The target was a DinB family protein from Bacillales.

Target sequence: MNTNQAFREEVLEAVSDLSYEELNQKISDDKWTIMQVLEHLYLMEEMIVARVWHQLQNGEDKPAEKKPFHLTTDRSRKVPAPPQVTPSEEKRTLEEMKMKLAASRTKLEDVTKRVETEELQKKSFPHPIFGDMDLAQWIEFIGYHEKRHLLQIEELKAEMN

Starting minibinder sequence: MEITSEDFDRMFERFMAFIGTLTEGDPENREKVEAYAATLTDKEKVIFYFYLELYNMFYKLFN

Predicted starting complex, target first:
Amino acid sequence: MNTNQAFREEVLEAVSDLSYEELNQKISDDKWTIMQVLEHLYLMEEMIVARVWHQLQNGEDKPAEKKPFHLTTDRSRKVPAPPQVTPSEEKRTLEEMKMKLAASRTKLEDVTKRVETEELQKKSFPHPIFGDMDLAQWIEFIGYHEKRHLLQIEELKAEMN
Amino acid sequence: MEITSEDFDRMFERFMAFIGTLTEGDPENREKVEAYAATLTDKEKVIFYFYLELYNMFYKLFN
């Protein structure tokens, strides 16, 4: 949880001084707005946490070796937004988005408050690149995924006039 | 409607099979993904796009 908290704080700091217009600015058709990047973080956290709970409740024991998921932060292969996981085009205030991000983070924290790390390590589900990752690895992965998108936010900020 | 572990597992198998039919950087990949996604239910699409996001971070499927 410490890494997740640190990266989330960096994301929120990076957007804290941006206006509503900057947050919702569409720089080009093939790029998300900063608000859309934030909503994507919310959606991914919700999906991962939901899957973690499903595996805890219904999954067979299946420990997994540590995977190099920290490589997710590498932006050397920049990827346009897939059209099918595009966040809402609805413009939002930062306060609204911060409330959604806090809600998904509370659900994540509820997992780690209620379930011991050793129990999380007994179950896994596959990442399409890394193969099986245990539930503790998936929780830590959320932070590295957010760090990857923090770098994207910084790229978008640099492209604003 | 609830997404279950069985839904995730079933869609993972189908996702990996589908992605295996694509070539990295093929300009037709976007159309192929859209055509495949059109055959999926709303629940299946949510899971499909979750896996696509994770996969596409390392393999550029779209131009």

All structures and effects on binding were predicted computationally rather than measured.

The first design changed Phe58 to Tyr in the binder's third helix and was expected to be a stronger binder. Phenylalanine had rested against target Leu71, Ile129 and Phe130. In a shifted pose, tyrosine also reached target Phe69, Thr72, His127 and Phe141 and hydrogen-bonded to the Phe69 backbone, suggesting that its hydroxyl anchored the ring in this largely nonpolar pocket. This design became the parent sequence.

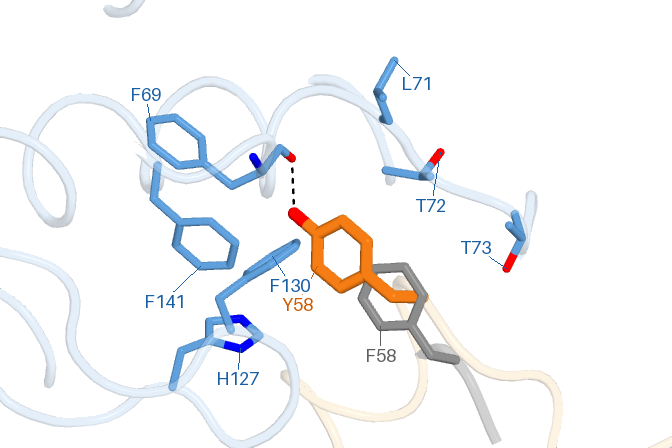
Phe58 to Tyr, with the old side chain gray, the new one orange and target residues, including Phe69, His127 and Phe130, blue. Only one of the repeated predictions is pictured each time, with dashes for its possible hydrogen bonds; the text follows the consensus of the predictions, so the two can differ.

Changing Ile3 to Thr, in the binder's N-terminal loop, left predicted binding about the same. Neither residue held a steady contact with the target, and the parent sequence was kept.

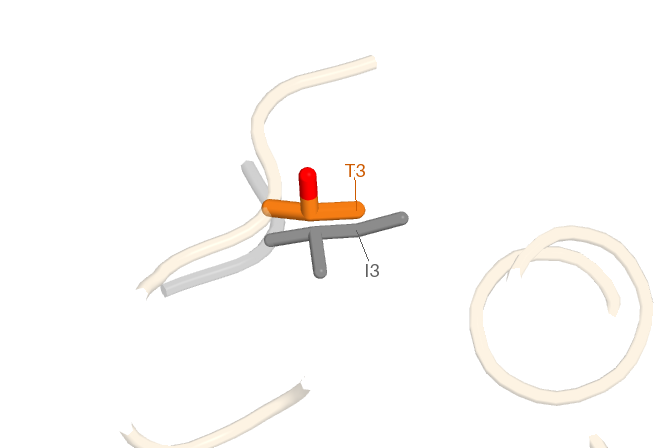
Ile3 to Thr, with no target residue near enough to be drawn.

With Tyr55 to Leu in the third helix, the design was expected to be a comparable binder and was not adopted. Leucine covered target Pro128 and Ile129 as tyrosine had, so an aliphatic side chain appeared sufficient there.

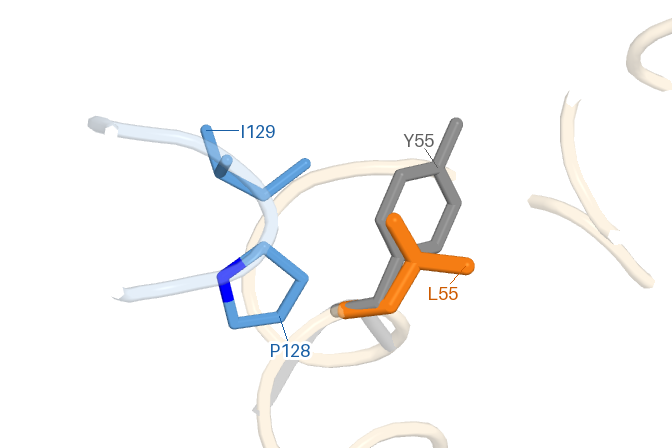
Tyr55 to Leu beside target Pro128 and Ile129.

Ser5 to Asn in the first helix, combined with Tyr58 to Phe, was expected to give a weaker binder. Binder position 5 traded a hydrogen bond to target Gln55 for bonds to Arg51 and the His54 backbone. Position 58 lost its bond to target Phe69 and its contacts with His127 and Phe141. Given the first design, this reversal was the likely cause, and neither change was kept.

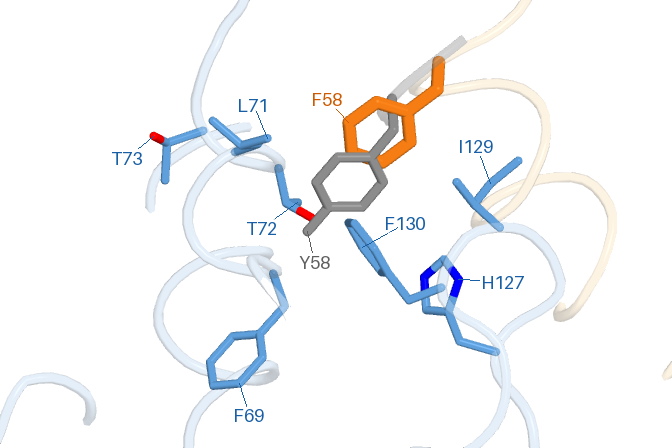
Tyr58 to Phe among target Phe69, Leu71, Thr72, Ile129 and Phe130.

Tyr49 to Phe, in the third helix, made little difference to predicted binding and was set aside. Both rings lay against target Pro82, a contact that apparently did not need the hydroxyl.

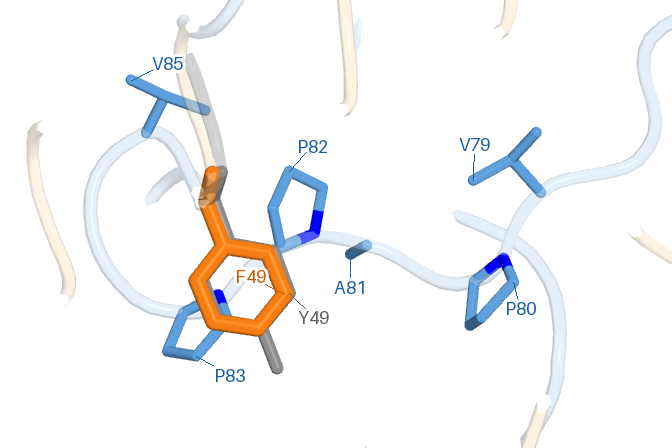
Tyr49 to Phe near target Pro82, Pro83 and Val85.

The design carrying Tyr58 to Asn was expected to be a weaker binder. Asparagine touched only target Ile129, giving up the Phe69 hydrogen bond and the rest of the pocket. A polar group seemed to be no substitute for the ring's reach and bulk, and tyrosine stayed.

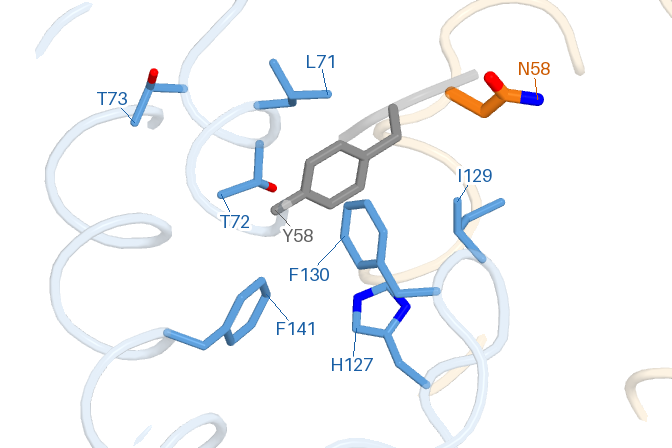
Tyr58 to Asn with target His127, Ile129, Phe130 and Phe141.

Together, Ile3 to Leu and Leu54 to Asn were expected to produce a weaker binder and were discarded. Binder position 3 still had no steady contact. In the third helix, Asn54 retained leucine's contacts with target His127, Pro128 and Phe141 but lost Trp138, which binder Phe50 now touched. Burying an amide among these rings was the more plausible cost, although the changes were not tested separately.

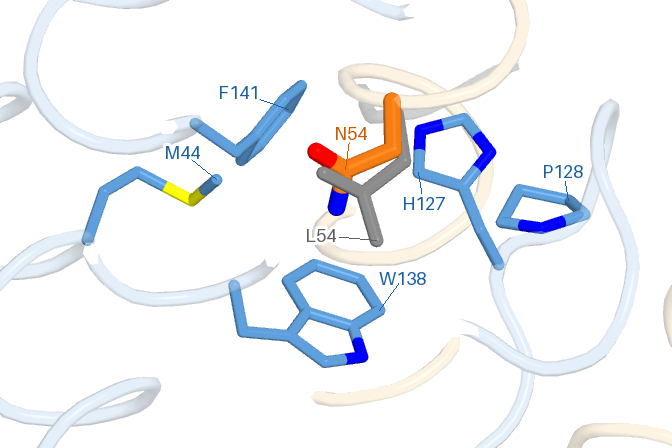
Leu54 to Asn facing target His127, Pro128, Trp138 and Phe141.

Changing Met57 to Tyr in the third helix was expected to make a weaker binder. Methionine had lain along target Phe141, His145 and Arg148. Tyrosine kept only Arg148, adding a hydrogen bond from its backbone, while binder Tyr58 lost touch with target Thr72. A flexible chain probably fitted better than a rigid ring, and methionine was retained.

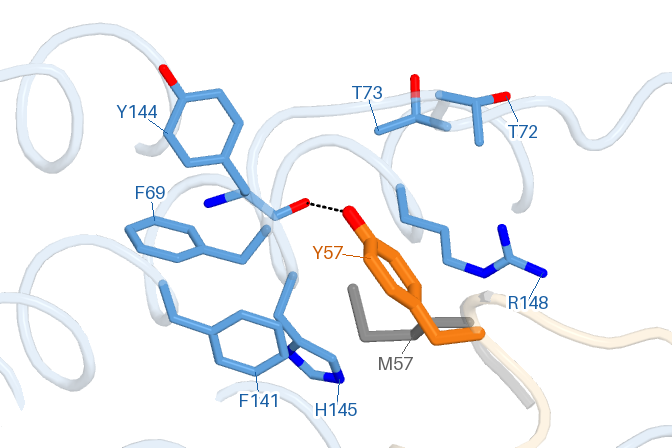
Met57 to Tyr beside target Phe141, His145 and Arg148.

A design pairing Phe12 to Tyr in the first helix with Glu24 to Pro in a loop was expected to bind about as well as the parent sequence, which was kept. The ring at position 12 stayed on target Pro126 and Pro128 but no longer met His127. Position 24 had no lasting contact in either form.

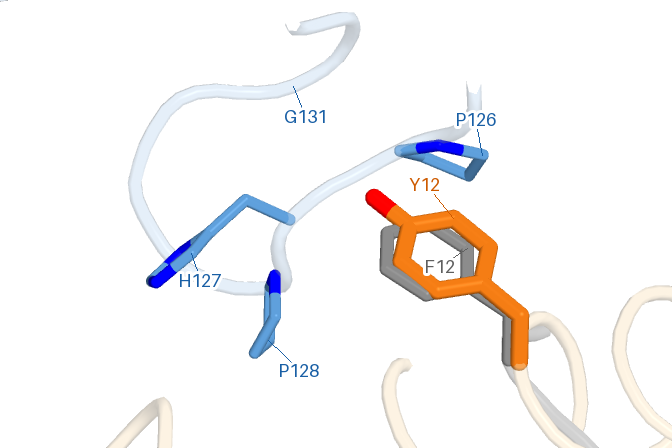
Phe12 to Tyr against target Pro126, His127 and Pro128.

Phe8 to Asp, in the first helix, was expected to yield a weaker binder and was not kept. The ring had rested on target Met47 and Arg51, whereas aspartate formed a salt bridge with Arg51 and lost Met47. The charge pair apparently could not replace the nonpolar packing.

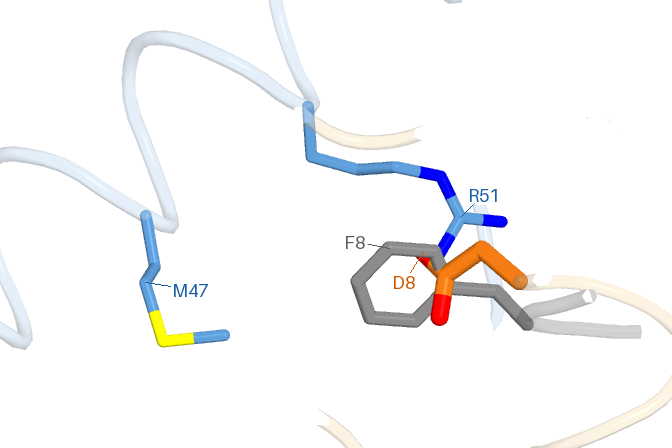
Phe8 to Asp beside target Met47 and Arg51.

After Val46 to Lys in the third helix, predicted binding was essentially unchanged. Both side chains only grazed target Met47, which suggested a peripheral position with room for a charge. Valine remained in the parent sequence.

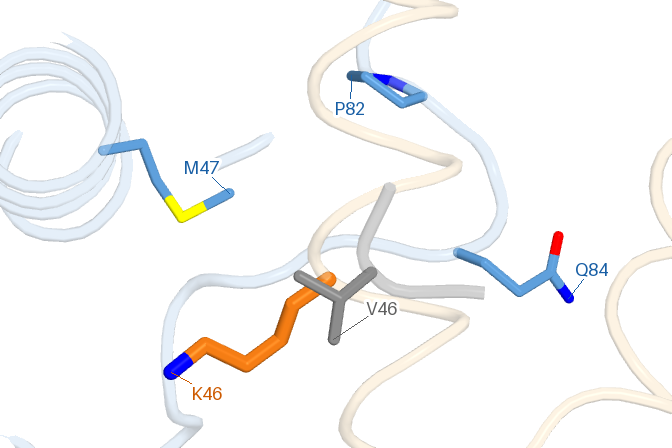
Val46 to Lys near target Met47, Pro82 and Gln84.

Phe50 to Gln, one helical turn further on, was expected to give a binder of similar strength and was not adopted. Phenylalanine had contacted target Met44, Met47 and Ile48, while glutamine reached only Met44. The contacts did not explain why this loss was tolerated.

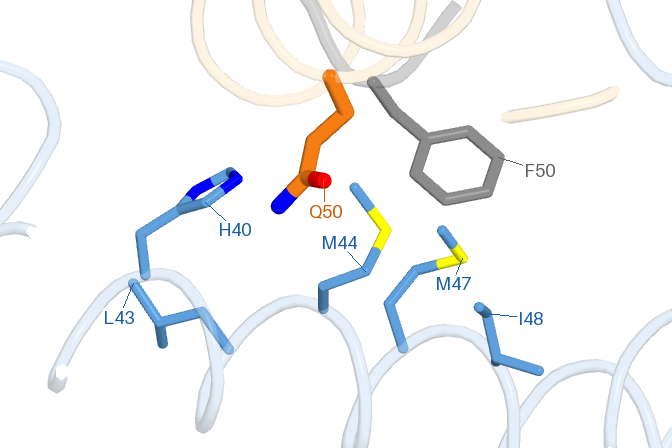
Phe50 to Gln facing target Met44, Met47 and Ile48.

With Tyr59 to Lys, in the loop after the third helix, the design was expected to be a stronger binder and became the parent sequence. Both residues leaned on target Ile129, so the local contacts offered no clear reason. Elsewhere, binder Ser5 gained a hydrogen bond to target His54.

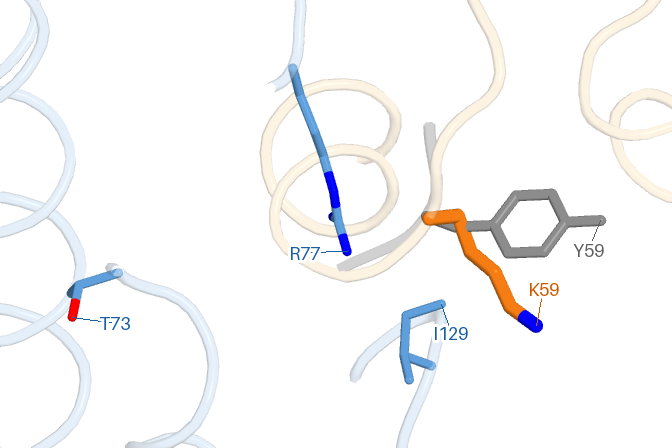
Tyr59 to Lys with target Thr73, Arg77 and Ile129.

Phe62 to Ser, near the binder's C-terminus, had no appreciable effect on predicted binding and was not carried forward. Serine lost the ring's contact with target Pro80, which therefore seemed to contribute little.

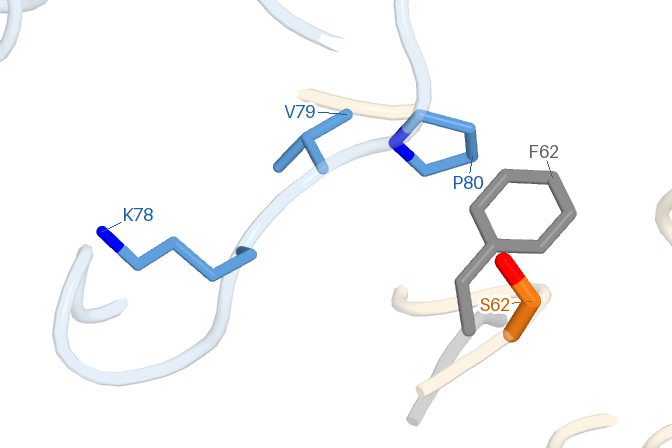
Phe62 to Ser near target Lys78, Val79 and Pro80.

Combining Phe12 to His with Asn56 to Ala was expected to result in a weaker binder. The smaller, more polar ring at position 12 kept target Pro126 but lost His127 and Pro128. In the third helix, Asn56 had rested on target Val79, whereas alanine only brushed it and Thr73, Arg77 and Arg148. Either loss of packing could have mattered, and both changes were dropped.

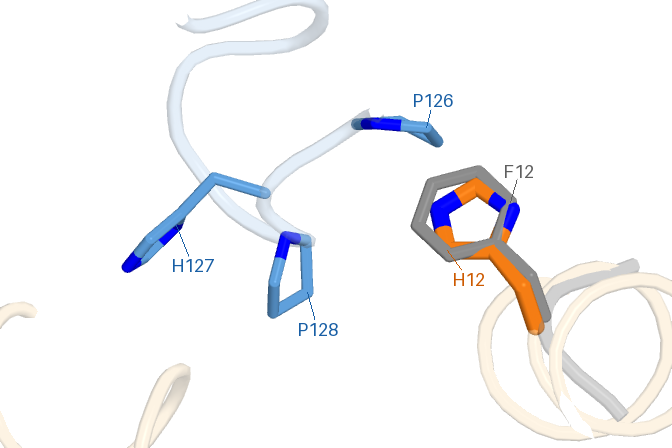
Phe12 to His beside target Pro126, His127 and Pro128.

The design with Ile47 to Leu and Asn56 to Thr, both in the third helix, was expected to be a stronger binder. Leucine lightly touched target Met47, where isoleucine had made no steady contact, and binder Val46 settled against the same methionine. Threonine exchanged packing on target Val79 for a glancing contact with Arg148, and binder Ser5 lost target His54. A closer fit around Met47 may have helped, but neither change could be credited alone. Both entered the parent sequence.

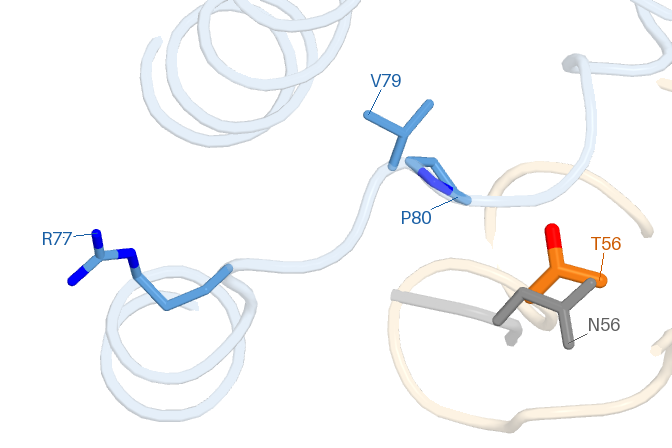
Asn56 to Thr near target Arg77, Val79 and Pro80.

Asp9 to Asn, in the first helix, was expected to give an equivalent binder, and aspartate was kept. A hydrogen bond replaced the salt bridge to target Arg51, suggesting that a neutral polar partner was enough.

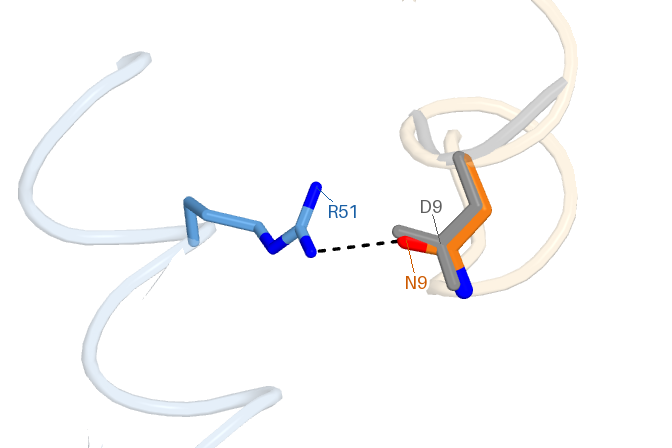
Asp9 to Asn beside target Arg51.

Phe8 to Val together with Met57 to Glu was expected to make a much weaker binder, and neither change was kept. Valine held target Arg51 but lost Met47 and His54. Glutamate retained target Arg148 and hydrogen-bonded to His145 but gave up methionine's packing on Phe141 and His145, while binder Glu53 lost its hydrogen bonds to target His145 and His149. Reduced nonpolar contact and a disturbed polar network may both have contributed, in unknown shares.

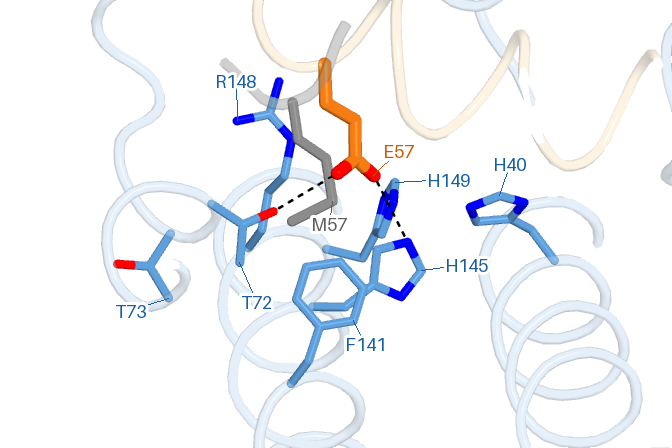
Met57 to Glu among target Phe141, His145, Arg148 and His149.

The best design overall carried Ile47 to Leu, Asn56 to Thr, Phe58 to Tyr and Tyr59 to Lys. It was expected to be a much stronger binder than the starting sequence, and its interface was predicted with confidence.

Final sequence: MEITSEDFDRMFERFMAFIGTLTEGDPENREKVEAYAATLTDKEKVLFYFYLELYTMYKKLFN

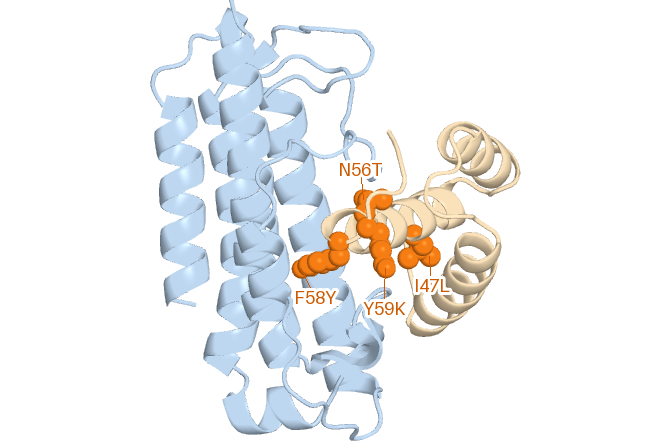
The final complex, with the target pale blue, the binder pale orange and side chains that differ from the start as orange spheres.

The predictions favored an interface built mainly on the binder's third helix. Tyrosine was preferred at position 58, where it could both fill the pocket and bond to the target's Phe69 backbone. Nonpolar Leu54 and flexible Met57 covered the surface around target Phe141, and Glu53, which was never varied, hydrogen-bonded to target His40, His145 and His149. In the first helix, the favored residues were Phe8 against target Met47 and Arg51, phenylalanine or tyrosine at position 12 over target Pro126 and Pro128, and aspartate or asparagine at position 9 as a partner for Arg51.

Binder Lys59 and the pair of Leu47 and Thr56 were also favored, for less evident reasons, while positions 3, 46, 49, 50, 55 and 62 each tolerated a substitution. The predictions argued against phenylalanine or asparagine at position 58, tyrosine at 57 and aspartate at 8. On the evidence of paired changes only, they also discouraged asparagine at 54, histidine at 12 with alanine at 56, and especially valine at 8 with glutamate at 57.